# Side-chain swaps in a minibinder against a Clostridia phosphoesterase

The target is a phosphoesterase from Clostridia.

Target sequence: MFRDRERRGKKRCFSPRQGSARLGGKDAGRRDFMKTVVVISDTHRNVAPLSQISQVLSECDIIVHLGDMASDARELMRTYPEKTYVLAGNNDFFGGADEVVIDVEGRRIFACHGHRYGVKSGTERLVAAAKTKLCDIALYGHTHEAETREENGVLLINPGCMTRYSYKKSYCYLVVEKTKAVATLVEIPERG

Starting binder: MGDIRGTINLELYREGAGRPAARRKLTTFFPFKDDLSPADRRKVAAMIREVLRLFVLDMLEEAQ

The two are predicted to dock like this:
Amino acid sequence: MFRDRERRGKKRCFSPRQGSARLGGKDAGRRDFMKTVVVISDTHRNVAPLSQISQVLSECDIIVHLGDMASDARELMRTYPEKTYVLAGNNDFFGGADEVVIDVEGRRIFACHGHRYGVKSGTERLVAAAKTKLCDIALYGHTHEAETREENGVLLINPGCMTRYSYKKSYCYLVVEKTKAVATLVEIPERG
Amino acid sequence: MGDIRGTINLELYREGAGRPAARRKLTTFFPFKDDLSPADRRKVAAMIREVLRLFVLDMLEEAQ
């Protein structure tokens, strides 16, 4: 059972100062009506890119590692245990869940590595599984190809991969609220 | 109607440099089925502003 913890830095009520709390002491640019999710997959023992995005990981509401390898999320689980979900890929024998449903402000997000749904041969089975779980967002990996699109009412997100020799390393920064979602694929620049 | 997709390339240069101190390629995707109301447009804009806010901040930290 997944349960989000309240984000401390987003809304603070230390005193009854409605006017002074409008923009003054709040984190600029993020609204209380939305939540942010960092989606990572297929790191294949290359964790250096995770250090490159440490500020993004620090600021987001939820972190999802879709597997291959679940052990690559060990530091994330240690540092952010309350907001990190780890899925098991086809190369993961220990650690990580086979799939999870993450409830974010009433939005249901289906997350898995994707190999069990044959995502290399099409996404029809993945979409069907997400709909059975009443999810309108599905996160998957396995193909190492970053992709965002909608299929039959389900927003499909593959963040790509972070393997050492990939010509393109990426992750997804997902912003969600009750009725809208904005998925952003972010390329990680080569070392430097 | 239709989904919206866009690419944003951000590059931050120190004066006189031949290469960026930081860069990001962002590919945003927003699914929708109908025309957005003015309120929905403002909401989506706020969500995209959050993306830009974060990544500009992230680039400034990297450039140090």

All structures and binding effects described here are computed, and none has been measured.

## The pairing strand and the late helix

Q: Binder T27 pairs its backbone with target L185, while R53 on the binder's helix forms a salt bridge with target E59. What do T27V and R53M do together?

A: The predicted effect is negative, so the start remains the working design. V27 keeps the backbone hydrogen bond, but M53 finds no lasting partner, and binder E50 loses its hydrogen bond to target Y173. The missing polar contacts may be the cost, though neither swap is tested alone.

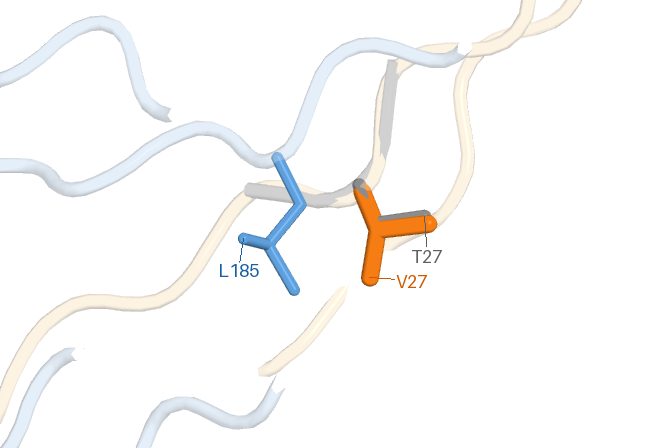
T27V beside target L185, with the old side chain gray, the new one orange and the target blue. In every panel, a dashed line is a polar contact in that particular model; the text counts only contacts that most of the models share.

Q: On the binder's strand, T28 rests against target T184, and on its helix, L57 grazes target Q55 and E59. How does the T28M, L57A mutant fare?

A: It is predicted to be beneficial and becomes the working design. M28 still lies against T184, and A57 just reaches Q55. Methionine may offer more nonpolar surface, but the contacts change too little to explain the gain.

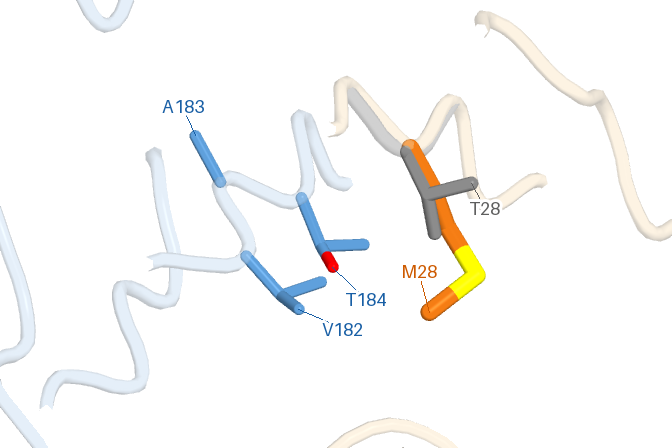
T28M with target V182, A183 and T184.

Q: Binder strand residue R24 brushes target P189, and helix residue A57 brushes target Q55. What follows from R24S with A57Y?

A: The modelled interaction gets weaker, and both swaps are dropped. S24 has no stable contact, while Y57 lies against target Q55 and E59 and hydrogen-bonds to the latter. Binder K43, V51 and L54 each lose a contact, so the bulky ring may gain its hold by shifting the helix.

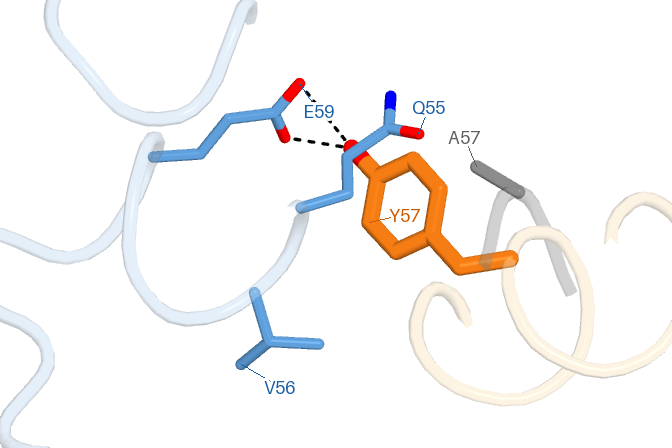
A57Y with target Q55, V56 and E59.

## The helix face

Q: Binder L54 sits among target V56, E59 and Y173. What is the effect of L54D?

A: It is computed to be strongly unfavorable and is set aside. The model cannot place this mutant on the target with confidence, so there are no new contacts to interpret. In this version of the helix, a carboxylate near E59 may be hard to accommodate.

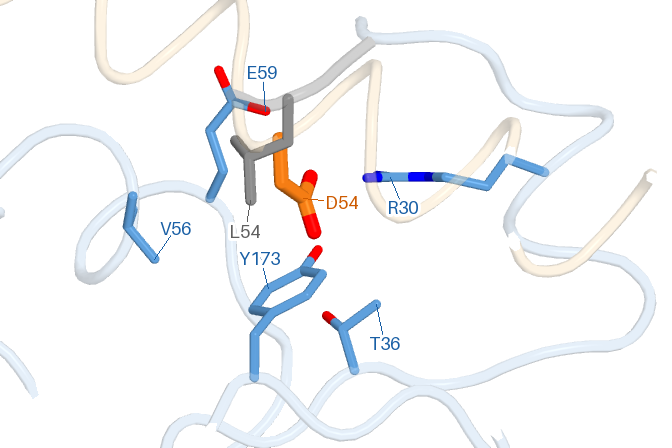
L54D, laid onto the earlier design's pose, near target V56, E59 and Y173.

Q: Near the end of the binder's helix, D58 lightly touches target Q55 and V56, and E62 has no steady partner. What about D58N with E62W?

A: This mutant is far less likely to bind, by the model, and is not kept. N58 only skims target I53 and Y171, and W62 stays unengaged. Binder V51 loses target Y173, and binder L54 loses target E59. The helix seems to shift without burying the tryptophan against the target in return.

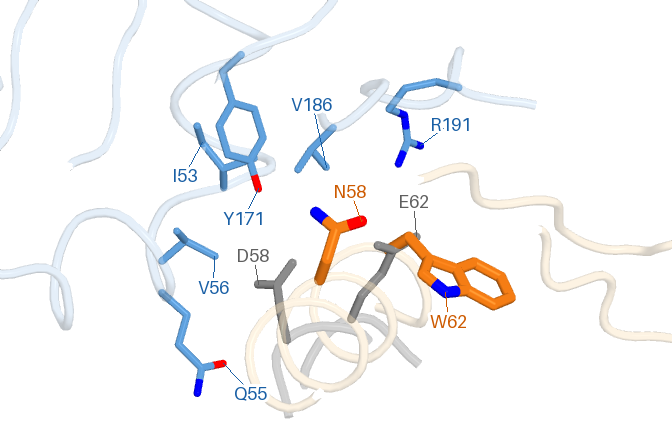
D58N and E62W with target residues including I53, Q55, V56 and Y171.

Q: Midway along the helix, binder E50 contacts target M34 and hydrogen-bonds to target Y173. What does E50D do?

A: It is predicted to be strongly deleterious, so glutamate stays. D50 forms a salt bridge with target R31 but gives up both earlier partners, and the bridge from binder R53 to target E59 also goes. The charge is unchanged, which suggests that the position needs reach.

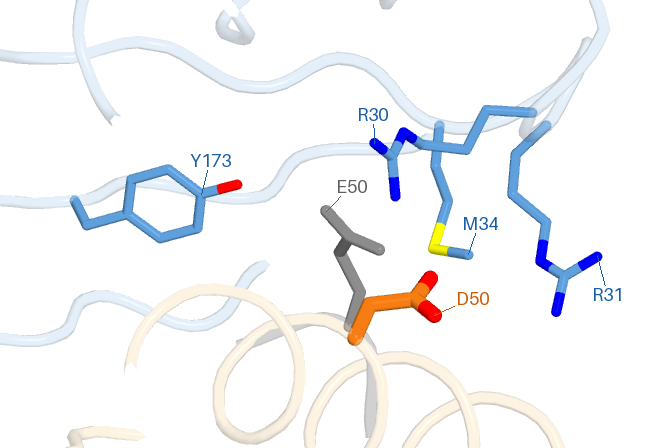
E50D with target R30, R31, M34 and Y173.

## The strand's side chains and the early helix

Q: On the binder's strand, F30 makes only glancing contact with target A181. How does F30V compare?

A: The modelled interaction gets stronger, and F30V joins the working design. V30 settles against target V182, as does binder I48. A compact, beta-branched residue suits a strand, and it may leave room for strand and helix to close around V182.

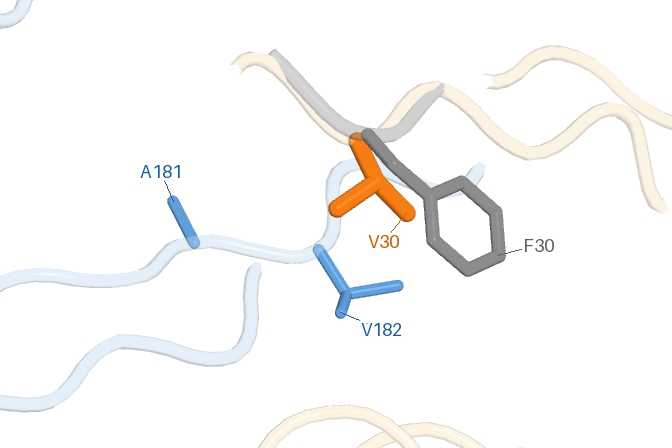
F30V with target A181 and V182.

Q: Binder strand residue F29 lies against target T148, R149 and L155 and pairs its backbone with A183. Binder helix residue V44 touches target K180. What happens with F29Q and V44W?

A: The predicted effect is strongly negative, and neither is retained. Q29 keeps the backbone pairing and hydrogen-bonds to T148, but the ring's packing is gone, and binder P31 loses L155. W44 contacts target K180 and V182. Lost nonpolar packing is a likely cause, though tryptophan's bulk may contribute.

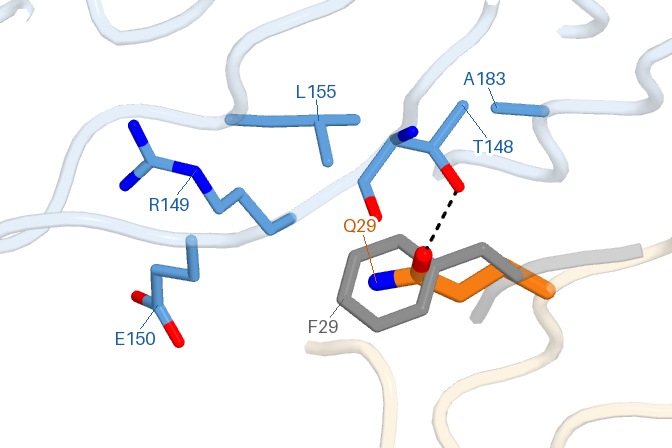
F29Q with target T148, R149, E150, L155 and A183.

Q: Binder L26, on the strand, contacts target T184 and V186, and binder D40, on the helix, forms a salt bridge with target K180. What comes of L26D with D40E?

A: The modelled interaction gets much weaker, leaving the working design as it is. E40 preserves the bridge. D26 leaves T184, touches target L185 and V186, and hydrogen-bonds to the backbone of target E187, which loses its pairing with binder K25. The aspartate plausibly disturbs the strand edge.

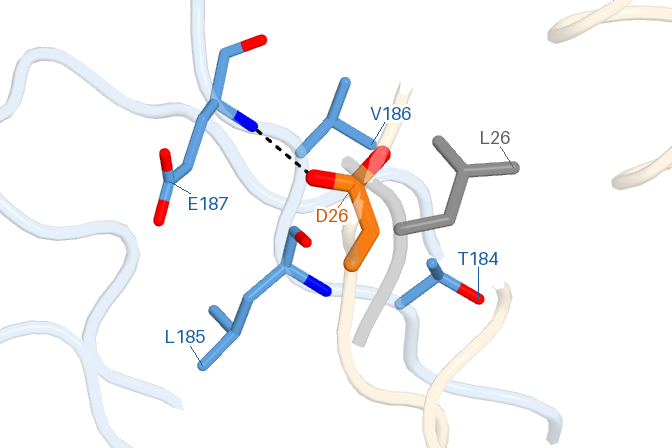
L26D with target T184, L185, V186 and E187.

## Along the helix and the neighboring strand

Q: On the binder's helix, K43 forms a salt bridge with target E177, and F55 nestles among target V56, Y171, Y173 and V186. How do K43D and F55V fare?

A: The pair is computed to be favorable, and both enter the working design. D43 bridges to target K180 and touches target F33, while V55 only grazes V56, Y171 and V186. Binder R23 gains target P189, and binder R24 gains target Q52 and V186. The new charge pairing, a smaller residue letting the strand approach, or both could be responsible.

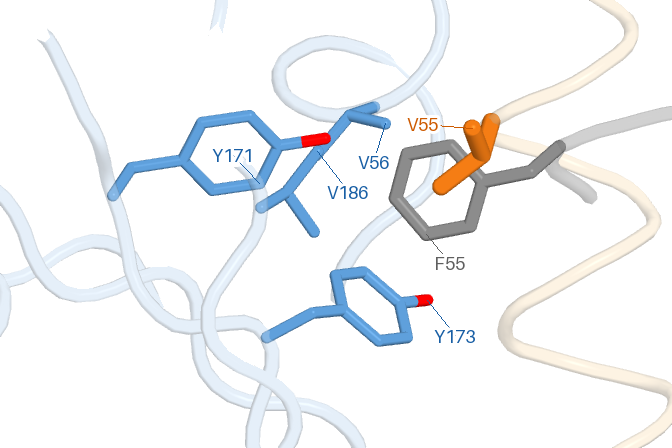
F55V with target V56, Y171, Y173 and V186.

Q: Binder L54 still contacts target V56, E59 and Y173. What does L54S do?

A: It is predicted to be neutral, and leucine stays. S54 touches only Y173, but binder E50 regains its hydrogen bond to that tyrosine, and binder R53 its bridge to E59. These may offset the lost packing.

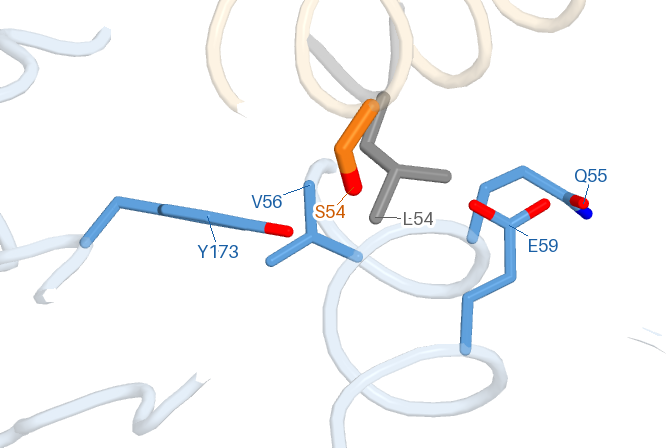
L54S with target Q55, V56, E59 and Y173.

Q: Binder strand residue V30 rests on target V182, and helix residue V51 on target Y173 and T184. What about V30L with V51M?

A: Predicted binding is about the same, and both valines remain. M51 keeps the same partners, while L30 only brushes target A181 and V182, and binder I48 loses V182. Gains elsewhere, such as binder F32 meeting target K180, may compensate.

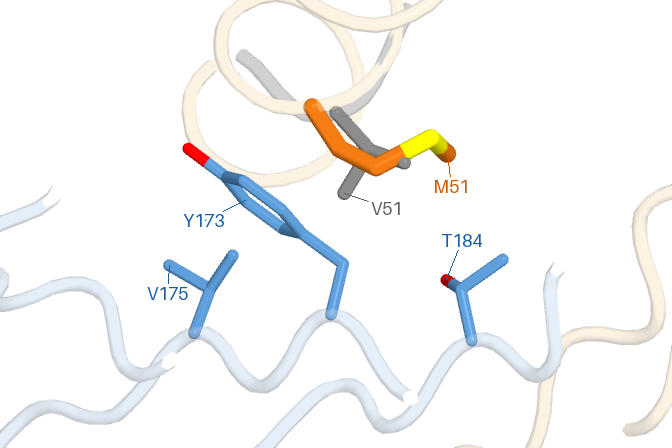
V51M with target Y173, V175 and T184.

Q: On the binder's helix, E50 touches target M34, and V51 touches target Y173 and T184. What results from E50M with V51A?

A: The modelled interaction hardly changes, and the swaps are not adopted. M50 keeps M34 and adds target V175, while A51 retains only Y173. Extra packing at one position may balance the loss at the other.

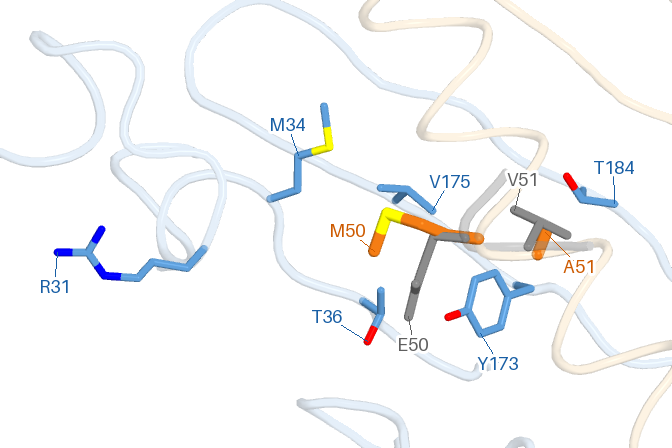
E50M and V51A with target residues including M34, Y173, V175 and T184.

Q: With binder E50 against target M34 and binder L54 against target V56, E59 and Y173, how does the E50F, L54D mutant do?

A: It is about as likely to bind, by the model, and the working design stands. F50 spreads over target R31, M34 and T36, and its backbone hydrogen-bonds to Y173. D54 keeps leucine's neighbors and also bonds to Y173, despite the like charge of E59. The contrast with L54D alone suggests that context matters, though E50F cannot be separated from the swaps adopted in between.

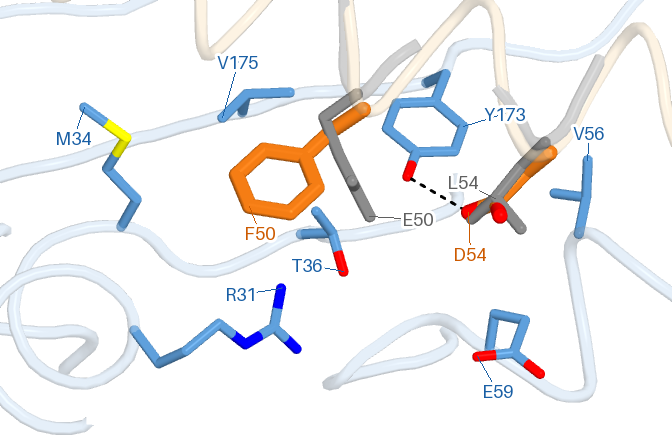
L54D and E50F with target residues including R31, M34, T36, V56, E59 and Y173.

Q: Binder strand residue K25 lies against target E187 and pairs with its backbone. What is the effect of K25T?

A: The computed effect is neutral, so lysine stays. T25 makes the same contacts, probably because this position works mainly through its backbone.

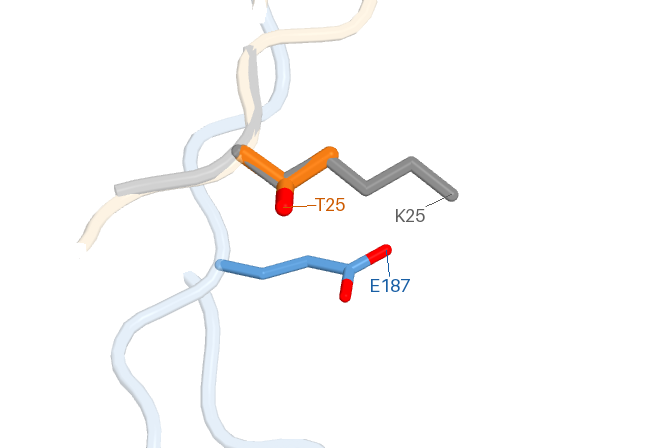
K25T with target E187.

Q: On the binder's helix, D43 touches target F33 and bridges to target K180, while V51 contacts target Y173 and T184. What do D43E and V51Y do?

A: They are predicted to be deleterious and are not carried forward. E43 keeps the bridge but loses F33 and approaches the like-charged target E177. Y51 keeps valine's partners, but binder L54 loses Y173. Charge repulsion, crowding by the ring, or both may explain the result.

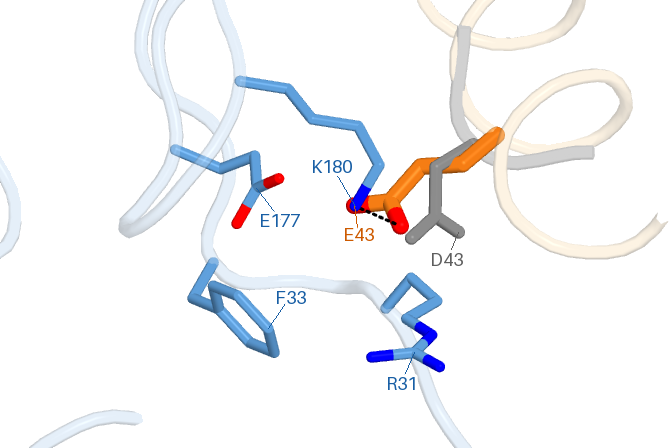
D43E with target R31, F33, E177 and K180.

## The whole interface

The best design carries T28M, F30V, K43D, F55V and L57A. It is far more likely to bind than the start, by the model, and its interface is predicted with confidence.

Final binder: MGDIRGTINLELYREGAGRPAARRKLTMFVPFKDDLSPADRRDVAAMIREVLRLVVADMLEEAQ

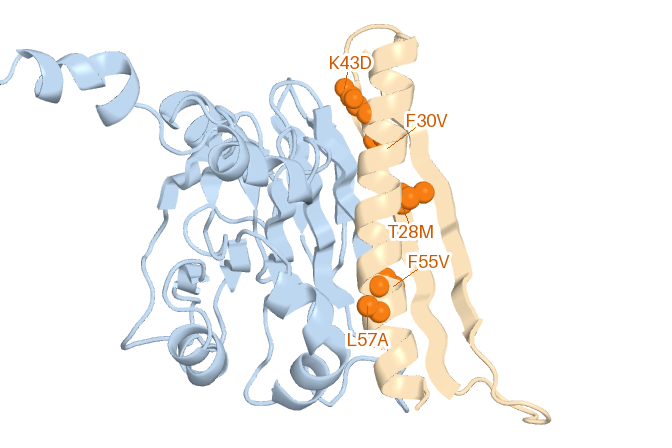
The final complex, with the target pale blue, the binder pale orange and side chains that differ from the start as orange spheres.

The predictions favor a binder strand whose positions 25, 27 and 29 pair with the backbone of target E187, L185 and A183. Nonpolar binder side chains support it: leucine at 26 against target T184 and V186, phenylalanine at 29 against target T148, R149 and L155, and a compact valine at 30 against target V182.

On the binder's helix, they favor aspartates at 40 and 43 facing target K180, a side chain at 50 long enough to reach target M34, and a modest nonpolar residue at 51. Binder M47 packs broadly, including on target M34, V175 and V182, but is never varied. Small residues at 55 and 57 are favored, though only within paired swaps, and tolerance at 54 depends on context.

The predictions argue against aspartate at 50 and, less certainly because these come in pairs, against polar residues at 26 or 29, tyrosine at 51 or 57, glutamate at 43, and replacing the acids at 58 and 62.